# A nanobody against the sulfurtransferase TusA

The target is TusA from Rhodobacterales: MEPTLTIDARGLLCPLPVLKLQKRIKSLAAGNVLELIADDPAAVIDVPHYCNESGNELVKTEERETSTAYFVRKIA

The starting nanobody is: QVQLQESGGGLVQAGGSLRLSCAASGYTSGIELMGWYRQAPGKEREFVAAIDDDGGTKYADSVKGRFTISRDNAKNTVYLQMNSLKPEDTAVYYCAADRRYSTDGGYWGQGTQVTVSS

Backbone model:
């Protein structure tokens, strides 16, 4: 999957990764996908929670060597 | 590279106030988010407050109504006004910052001690 935008939030603790996601996704068109890269374990819970509250879709997660990528689609 | 320097910590009685400052220096162009975390002995570092470059703020529930974060973009400095302090606010307070287009994650200060006596 090729995202429209990638945010590198490694080294940040929640909620900062989600705050970056929330701010940047506003500039995307509906259907576009944002990739958020985070290494705080709390993001495993915080990102899906943000998606439920915002109505945006968590399309997939991808585990990497020292981080996790969260792919979030802008719905509206 | 960004360096963050906290100041303003100290000892205060419960009910008192302190104002923390965090000055960013170095390559400060594009700093988008600045904020505060704190860590008490034996506990994990926890979020306190954050402010973005448009003035948007977020607070931990435990400090809402008592703490106010503000920012001087010209000085690349963030402030934390802490009122109605409680013993449970005792911690080392760390400044954090991140640039809009960072590829190396965020930046952290070395911390400033806040101690609230009962």
């Amino acid at each position: 999957m090729e995202p429209t935008l990638t945010i590198d939030a490694r080294g940040l603790l929640c909620p900062l990764p989600v705050l970056k996601l929330q701010k940047r996704i506003k500039s995307l068109a509906a259907g576009n996908v944002l990739e958020l890269i985070a290494d705080d374990p709390a993001a495993v819970i915080d990102v899906p929670h943000y998606c439920n509250e915002s109505g945006n879709e968590l399309v997939k997660t991808e585990e990497r060597e020292t981080s996790t990528a969260y792919f979030v689609r802008k719905i509206a | 590279q960004v360096q963050l320097q906290e100041s303003g910590g100290g000892l205060v009685q419960a009910g008192g106030s302190l104002r923390l400052s965090c000055a960013a220096s170095g390559y400060t162009s594009g700093i988008e988010l600045m904020g505060w975390y704190r860590q008490a002995p034996g506990k994990e570092r926890e979020f306190v407050a954050a402010i973005d470059d448009d003035g948007g703020t977020k607070y931990a529930d435990s400090v809402k109504g008592r703490f106010t974060i503000s920012r001087d973009n010209a000085k690349n400095t963030v402030y934390l006004q802490m009122n109605s302090l409680k013993p449970e606010d005792t911690a080392v307070y760390y400044c954090a910052a991140d640039r809009r287009y960072s590829t190396d994650g965020g930046y952290w200060g070395q911390g400033t001690q806040v101690t609230v006596s009962s």

The site comprises a strand residue, Asp8, a loop from Ala9 to Cys14, and a helix face running from hydrophobic Pro15, Leu16 and Leu19 to basic Lys20, Lys23 and Arg24. The nanobody's framework meets the hydrophobic stretch, while acidic residues in CDR1 and CDR2 face the basic one.

Numbering is sequential along each chain, not an antibody scheme; every residue named here below 25 is the target's, and the rest are the nanobody's. All structures and binding effects are computed, and none is measured. Each trial modifies the baseline, the best design so far.

## CDR3 at the edges of the site

Trial 1 changes arginine 100 to glutamine and aspartate 104 to histidine. Arg100 lies against the target's Arg24, like charge beside like, and Asp104 has no steady contact. The predicted grip neither tightens nor loosens, so the baseline stays. Gln100 still touches Arg24, His104 reaches Arg10, and Gly105 gains a backbone hydrogen bond to Arg10. Neither these additions nor the charge relief seems to matter much.

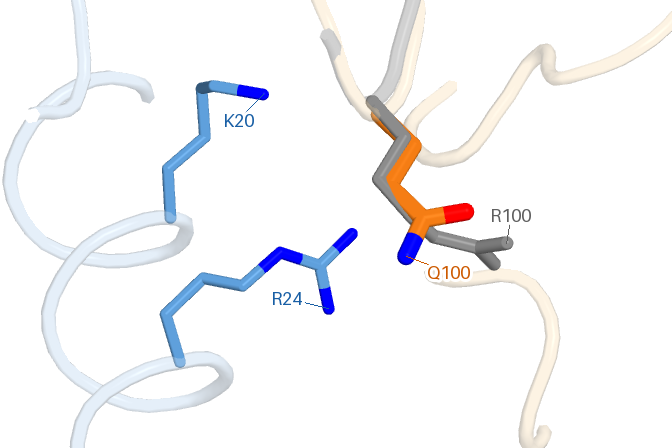
Arginine 100 to glutamine near Lys20 and Arg24, with the old side chain gray, the new one orange and target residues blue. The close-ups each come from a single predicted structure, whose polar contacts are dashed; a bond that most other predictions lack is treated as absent in the text.

Trial 2 makes arginine 100 to lysine, again beside Arg24, and threonine 103 to aspartate, where the threonine grazes Asp8 and Arg10. Predicted affinity holds level, and the baseline is unchanged. Lys100 rests on Arg24 and Asp103 only brushes Asp8, so the interface changes little.

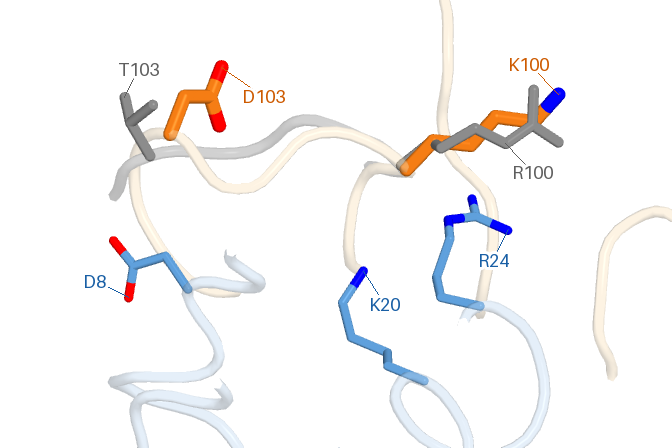
Arginine 100 to lysine and threonine 103 to aspartate, with Asp8, Lys20 and Arg24.

## The basic helix face and the neighboring loop

Trial 3 combines alanine 50 to tryptophan, aspartate 52 to tyrosine and aspartate 98 to tyrosine. Ala50 skims Leu16 and Leu19, Asp52 pairs with Lys23, and Asp98 contacts Leu12 and forms a salt bridge with Lys20. The set is predicted to strongly disfavor complex formation. No reliable pose emerges; crowding by the rings and loss of the acids are both plausible causes.

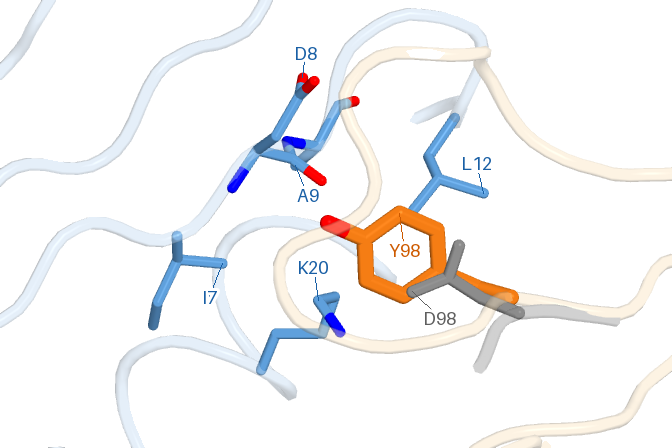
Aspartate 98 to tyrosine, laid onto the earlier pose, with Ala9, Leu12 and Lys20.

Trial 4 makes lysine 58 to valine, aspartate 98 to tryptophan and glycine 106 to valine. Lys58 lies on Pro15 and Leu19, Asp98 sits between Leu12 and Lys20, and Gly106 skims Arg10 through Leu12. The prediction classes this as sharply affinity-reducing, with no dependable pose. There may be too little room at 98 or 106, though neither is tested alone.

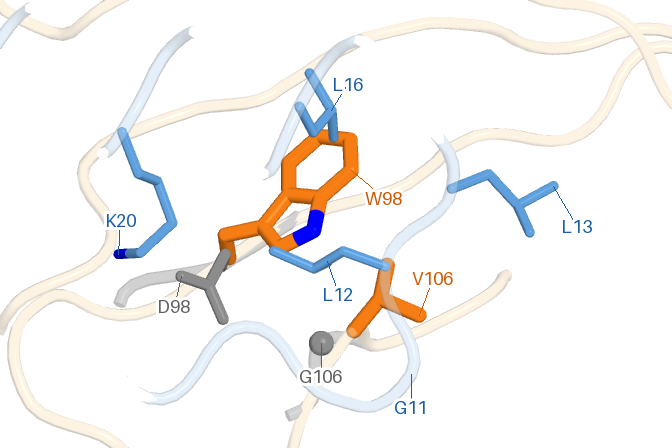
Aspartate 98 to tryptophan and glycine 106 to valine, laid onto the earlier pose, with Leu12, Leu16 and Lys20.

Trial 5 brings glutamate 32 to tyrosine, aspartate 53 to tyrosine and tyrosine 101 to aspartate. Glu32 bridges Lys20 and Arg24, Asp53 pairs with Lys23, and Tyr101 barely reaches Arg24. The modelled grip loosens greatly, and the pose becomes uncertain. Stripping carboxylates from opposite a basic helix is the likeliest explanation.

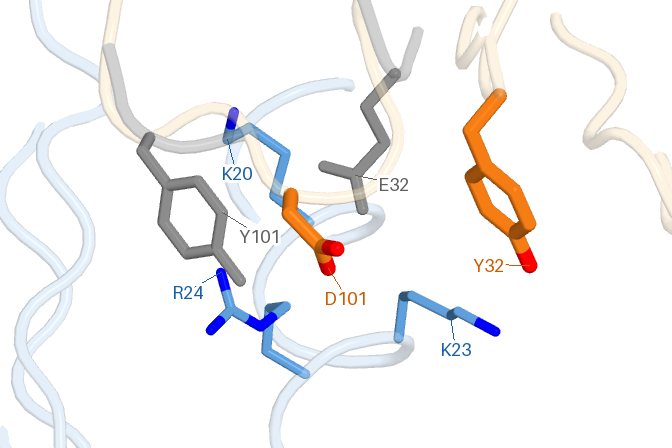
Glutamate 32 to tyrosine and tyrosine 101 to aspartate, with Lys20, Lys23 and Arg24.

Trial 6 pairs glutamate 32 to aspartate, shortening the partner of Lys20 and Arg24, with threonine 103 to tyrosine, at the light contact with Asp8 and Arg10. Predicted affinity falls below the baseline, and the complex has no trustworthy arrangement. Aspartate keeps the charge but may lack the reach; the tyrosine could equally be responsible.

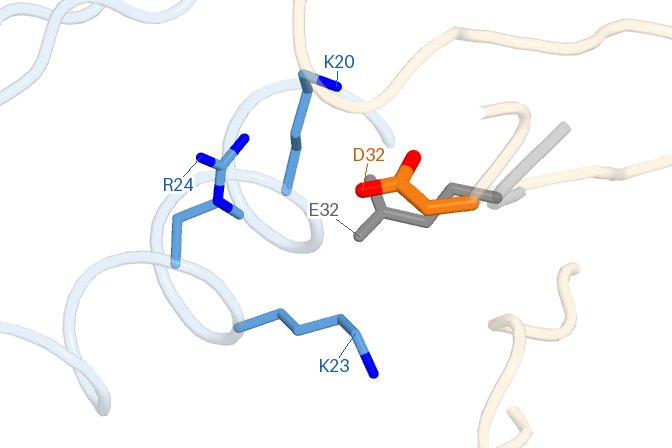
Glutamate 32 to aspartate, with Lys20, Lys23 and Arg24.

Trial 7 makes threonine 103 to lysine, glycine 105 to leucine and glycine 106 to threonine. All three original residues lightly touch the target around Arg10. The combination is expected to heavily disfavor binding, and yields no convincing pose. The glycines may let CDR3 bend and approach the target loop as larger residues cannot.

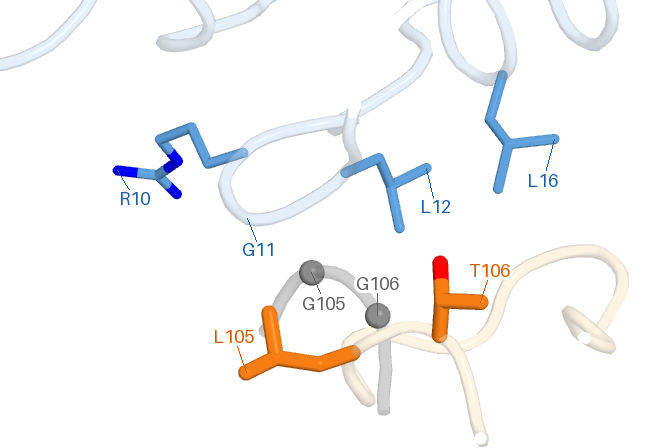
Glycine 105 to leucine and glycine 106 to threonine, with Arg10, Gly11 and Leu12.

Trial 8 combines methionine 34 to tyrosine, aspartate 98 to leucine and arginine 100 to lysine. Met34 has no steady contact, Asp98 meets Leu12 and Lys20, and Arg100 abuts Arg24. The set is computed to be strongly affinity-enhancing and becomes the baseline.

Leu98 gives up the salt bridge but packs against Ala9, Leu12 and Lys20. Lys100 adds a backbone hydrogen bond to Lys20, Glu32 now packs on Lys20 too, and Ser102 hydrogen-bonds to the Asp8 backbone. Tyr34 makes no steady contact. Plausibly leucine suits a largely nonpolar niche where a carboxylate is costly to bury and the rings of trials 3 and 4 are too large, but no variant isolates it.

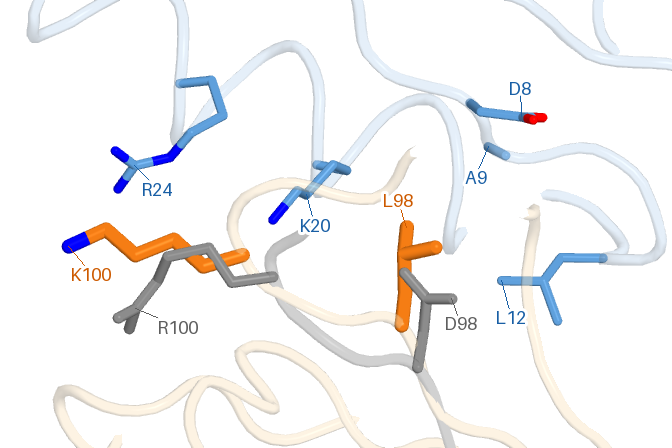
Aspartate 98 to leucine and arginine 100 to lysine, with Ala9, Leu12, Lys20 and Arg24.

## CDR2 and the approach to Asp8

Trial 9 makes glycine 56 to asparagine, at a position without steady contact, and lysine 58 to phenylalanine, over Pro15 and Leu19. The predicted grip is about the same, so neither is kept. Phe58 touches Leu19 but not Pro15, Asn56 stays clear of the target, and Ser102 loses its backbone-to-backbone bond with Asp8. The lysine's aliphatic stem apparently serves as well as a ring.

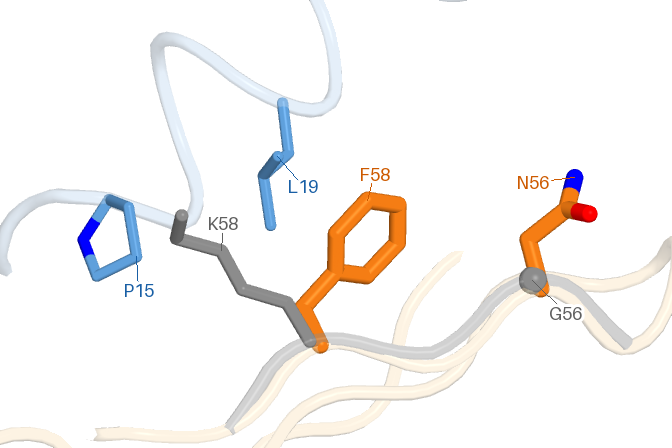
Lysine 58 to phenylalanine and glycine 56 to asparagine, with Pro15 and Leu19.

Trial 10 repeats glycine 56 to asparagine, now with serine 102 to glycine; the serine hydrogen-bonds to the Asp8 backbone. Predicted affinity improves, and both substitutions enter the baseline. Gly102 only grazes Asp8, Asn56 still has no steady contact, Asp52 gains packing on Lys23, and Lys100 stops packing on Arg24. These contacts do not explain the gain, though glycine might ease the CDR3 turn.

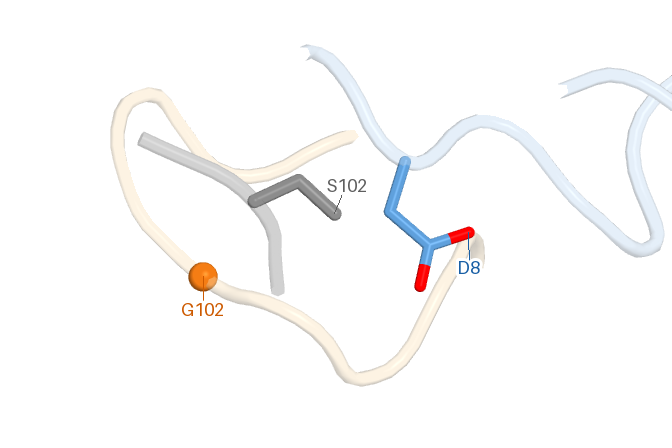
Serine 102 to glycine, with Asp8.

Trial 11 makes threonine 103 to tyrosine and glycine 106 to alanine. Thr103 brushes Asp8 and Arg10, while Gly106 now bonds backbone to backbone with Arg10. The pair is predicted to markedly disfavor the complex, leaving no credible pose. Even a methyl may disturb that close approach, but Tyr103 also featured in trial 6's loss.

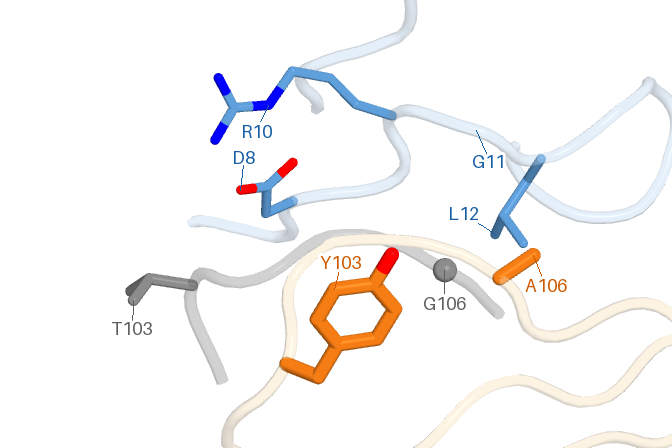
Glycine 106 to alanine and threonine 103 to tyrosine, with Asp8, Arg10 and Leu12.

## CDR1 and its neighbors along the helix

Trial 12 pairs leucine 33 to isoleucine with tyrosine 101 to asparagine. Leu33 rests on Leu19 and Lys20, and Tyr101 just touches Lys20. The pair is modelled as affinity-enhancing and is carried forward. Ile33 and Leu98 both extend their contacts to Leu16, Glu32 gains a salt bridge to Lys23, and Asn101 merely grazes Arg24. Closer seating on the helix seems likely, though either substitution could bring it about.

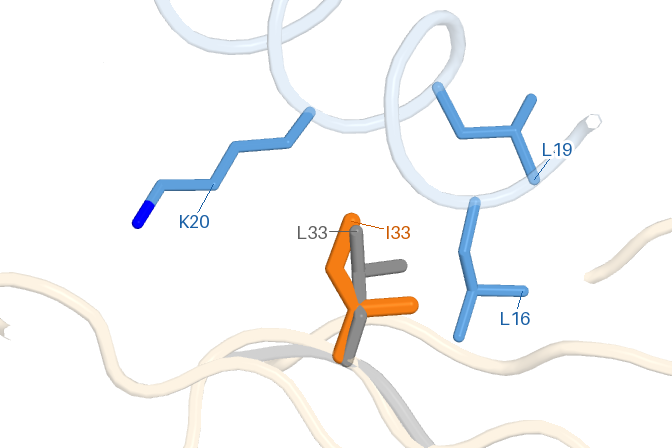
Leucine 33 to isoleucine, with Leu16, Leu19 and Lys20.

Trial 13 makes tyrosine 34 to valine and glycine 105 to glutamate. Tyr34 skims Leu16, and the Gly105 backbone hydrogen-bonds to Asp8. The computed grip loosens considerably. Val34 has no steady contact, Glu105 sits near the like-charged Asp8 without that bond, and Glu32 loses its bridge to Lys23. Repulsion probably contributes, as may the loss of a glycine also replaced in trial 7.

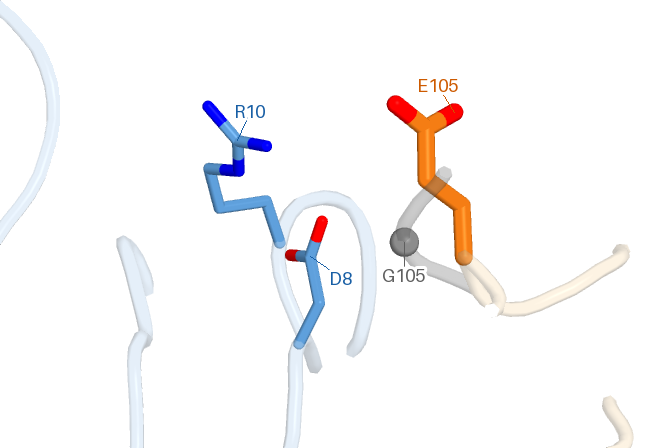
Glycine 105 to glutamate, with Asp8 and Arg10.

Trial 14 combines aspartate 53 to asparagine, at the salt bridge with Lys23, and alanine 97 to isoleucine, at a light contact with Leu12. Predicted affinity drops far below the baseline. Asn53 hydrogen-bonds to Lys23 and Asp52 takes up a salt bridge there, but Glu32 loses its bridges to Lys20 and Lys23. Ile97 still only grazes Leu12. The missing charge or the added bulk may unsettle the ionic network.

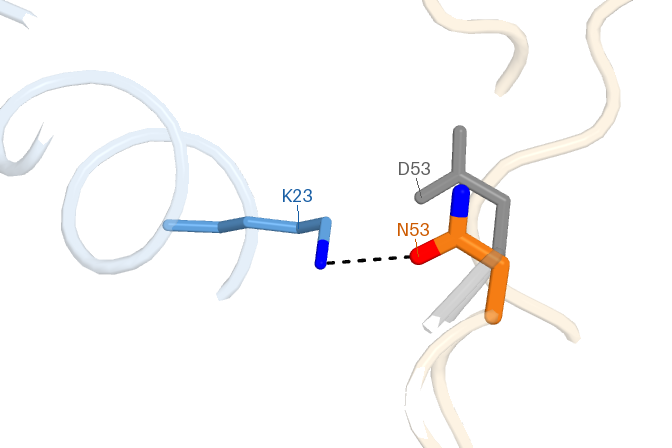
Aspartate 53 to asparagine, with Lys23.

## CDR3 beside Lys20 and Arg24

Trial 15 makes lysine 100 to glutamate and glycine 102 to tyrosine. The Lys100 backbone bonds to Lys20 and Arg24, while Gly102 brushes Asp8. The pair is expected to strongly disfavor binding. Tyr102 packs on Leu5, Lys20 and Arg24 and hydrogen-bonds to Asp8 and Arg24. However, Glu100 keeps only the Arg24 bond, Glu32 loses its Lys23 bridge, and Leu98 leaves Ala9. The new contacts seem to come at the expense of more valuable ones.

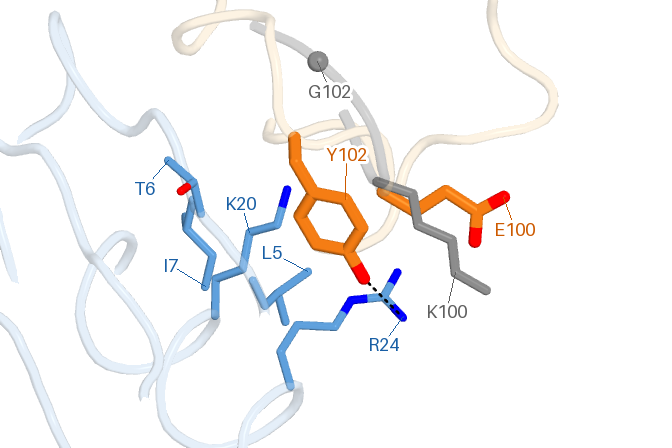
Glycine 102 to tyrosine and lysine 100 to glutamate, with Leu5, Lys20 and Arg24.

Trial 16 pairs lysine 58 to asparagine, over Pro15 and Leu19, with glycine 106 to alanine, at the backbone bond to Arg10. This is predicted to be severely affinity-reducing, with no reliable pose. Every replacement of Gly106 has coincided with an uncertain pose, though short, polar asparagine may also cover the hydrophobic patch poorly.

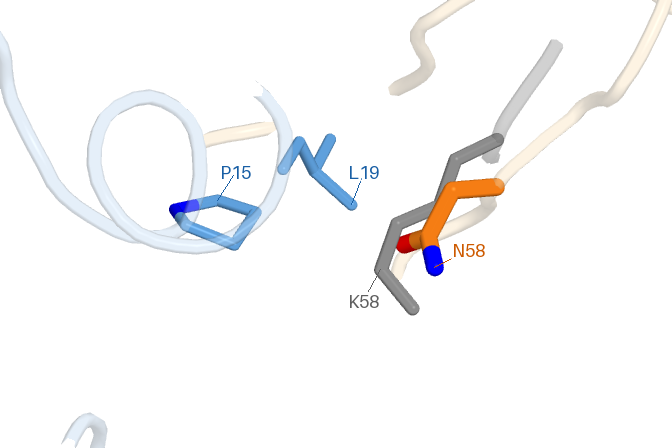
Lysine 58 to asparagine, with Pro15 and Leu19.

Trial 17 makes alanine 96 to valine and lysine 100 to tyrosine. Ala96 skims Leu12 and Leu16, and Lys100 bonds through its backbone to Lys20 and Arg24. The modelled grip slackens greatly. Val96 packs on Leu16 and Tyr100 on Arg24, but the backbone bond to Lys20 goes. Ile33 leaves Leu16, and Glu32 loses its Lys20 packing and Lys23 bridge. Added bulk may push CDR1 off the helix.

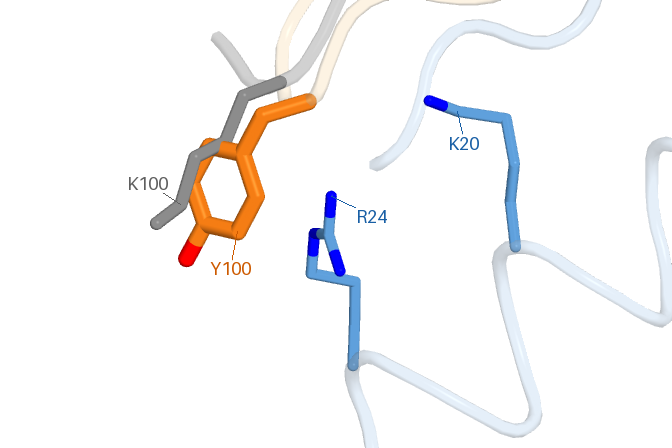
Lysine 100 to tyrosine, with Lys20 and Arg24.

Trial 18 revisits those contacts with alanine 96 to serine and lysine 100 to arginine. Predicted affinity declines from the baseline. Ser96 still skims both leucines; Arg100 keeps the backbone bonds but brings its charge close to Lys23 and Arg24. Repulsion is plausible, yet exchanging these basic residues made little difference in trial 2, so a hydroxyl beside the leucines may matter too.

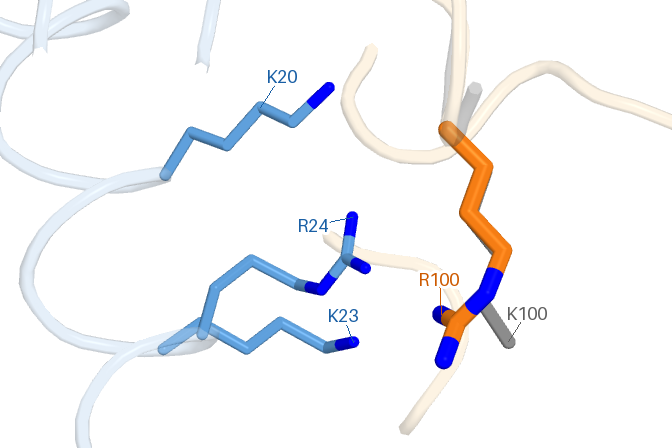
Lysine 100 to arginine, with Lys20, Lys23 and Arg24.

## What the TusA surface asks for

The best design is that of trial 12, carrying Ile33, Tyr34, Asn56, Leu98, Lys100, Asn101 and Gly102. Its interface is confidently modelled, and it is predicted to bind far better than the start.

Its sequence is: QVQLQESGGGLVQAGGSLRLSCAASGYTSGIEIYGWYRQAPGKEREFVAAIDDDGNTKYADSVKGRFTISRDNAKNTVYLQMNSLKPEDTAVYYCAALRKNGTDGGYWGQGTQVTVSS

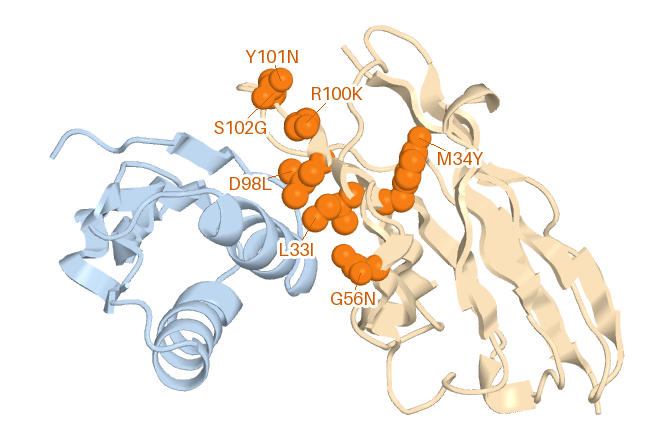
The final complex, target pale blue and nanobody pale orange, with side chains that differ from the start as orange spheres.

The predictions favor acids facing the basic helix: glutamate at 32 to span Lys20, Lys23 and Arg24, and aspartate at 53 for Lys23. Beside them they favor medium aliphatic side chains, Ile33 on Leu16 and Leu19, and Leu98 among Ala9, Leu12 and Leu16. Position 58 appears to need nonpolar reach toward Leu19. The framework's Tyr37, Arg45, Phe47 and Trp108, never varied, cover the stretch from Gly11 to Leu16.

Much of CDR3 binds through its backbone, with Arg99 and Lys100 meeting the helix and glycines 105 and 106 meeting Asp8 and Arg10. Since most substitutions came in groups, individual assignments remain inferences. Still, the predictions argue against side chains on those glycines, aromatic rings at 98, extra bulk at 96 or 97, and new peripheral contacts that cost Glu32 its salt bridges.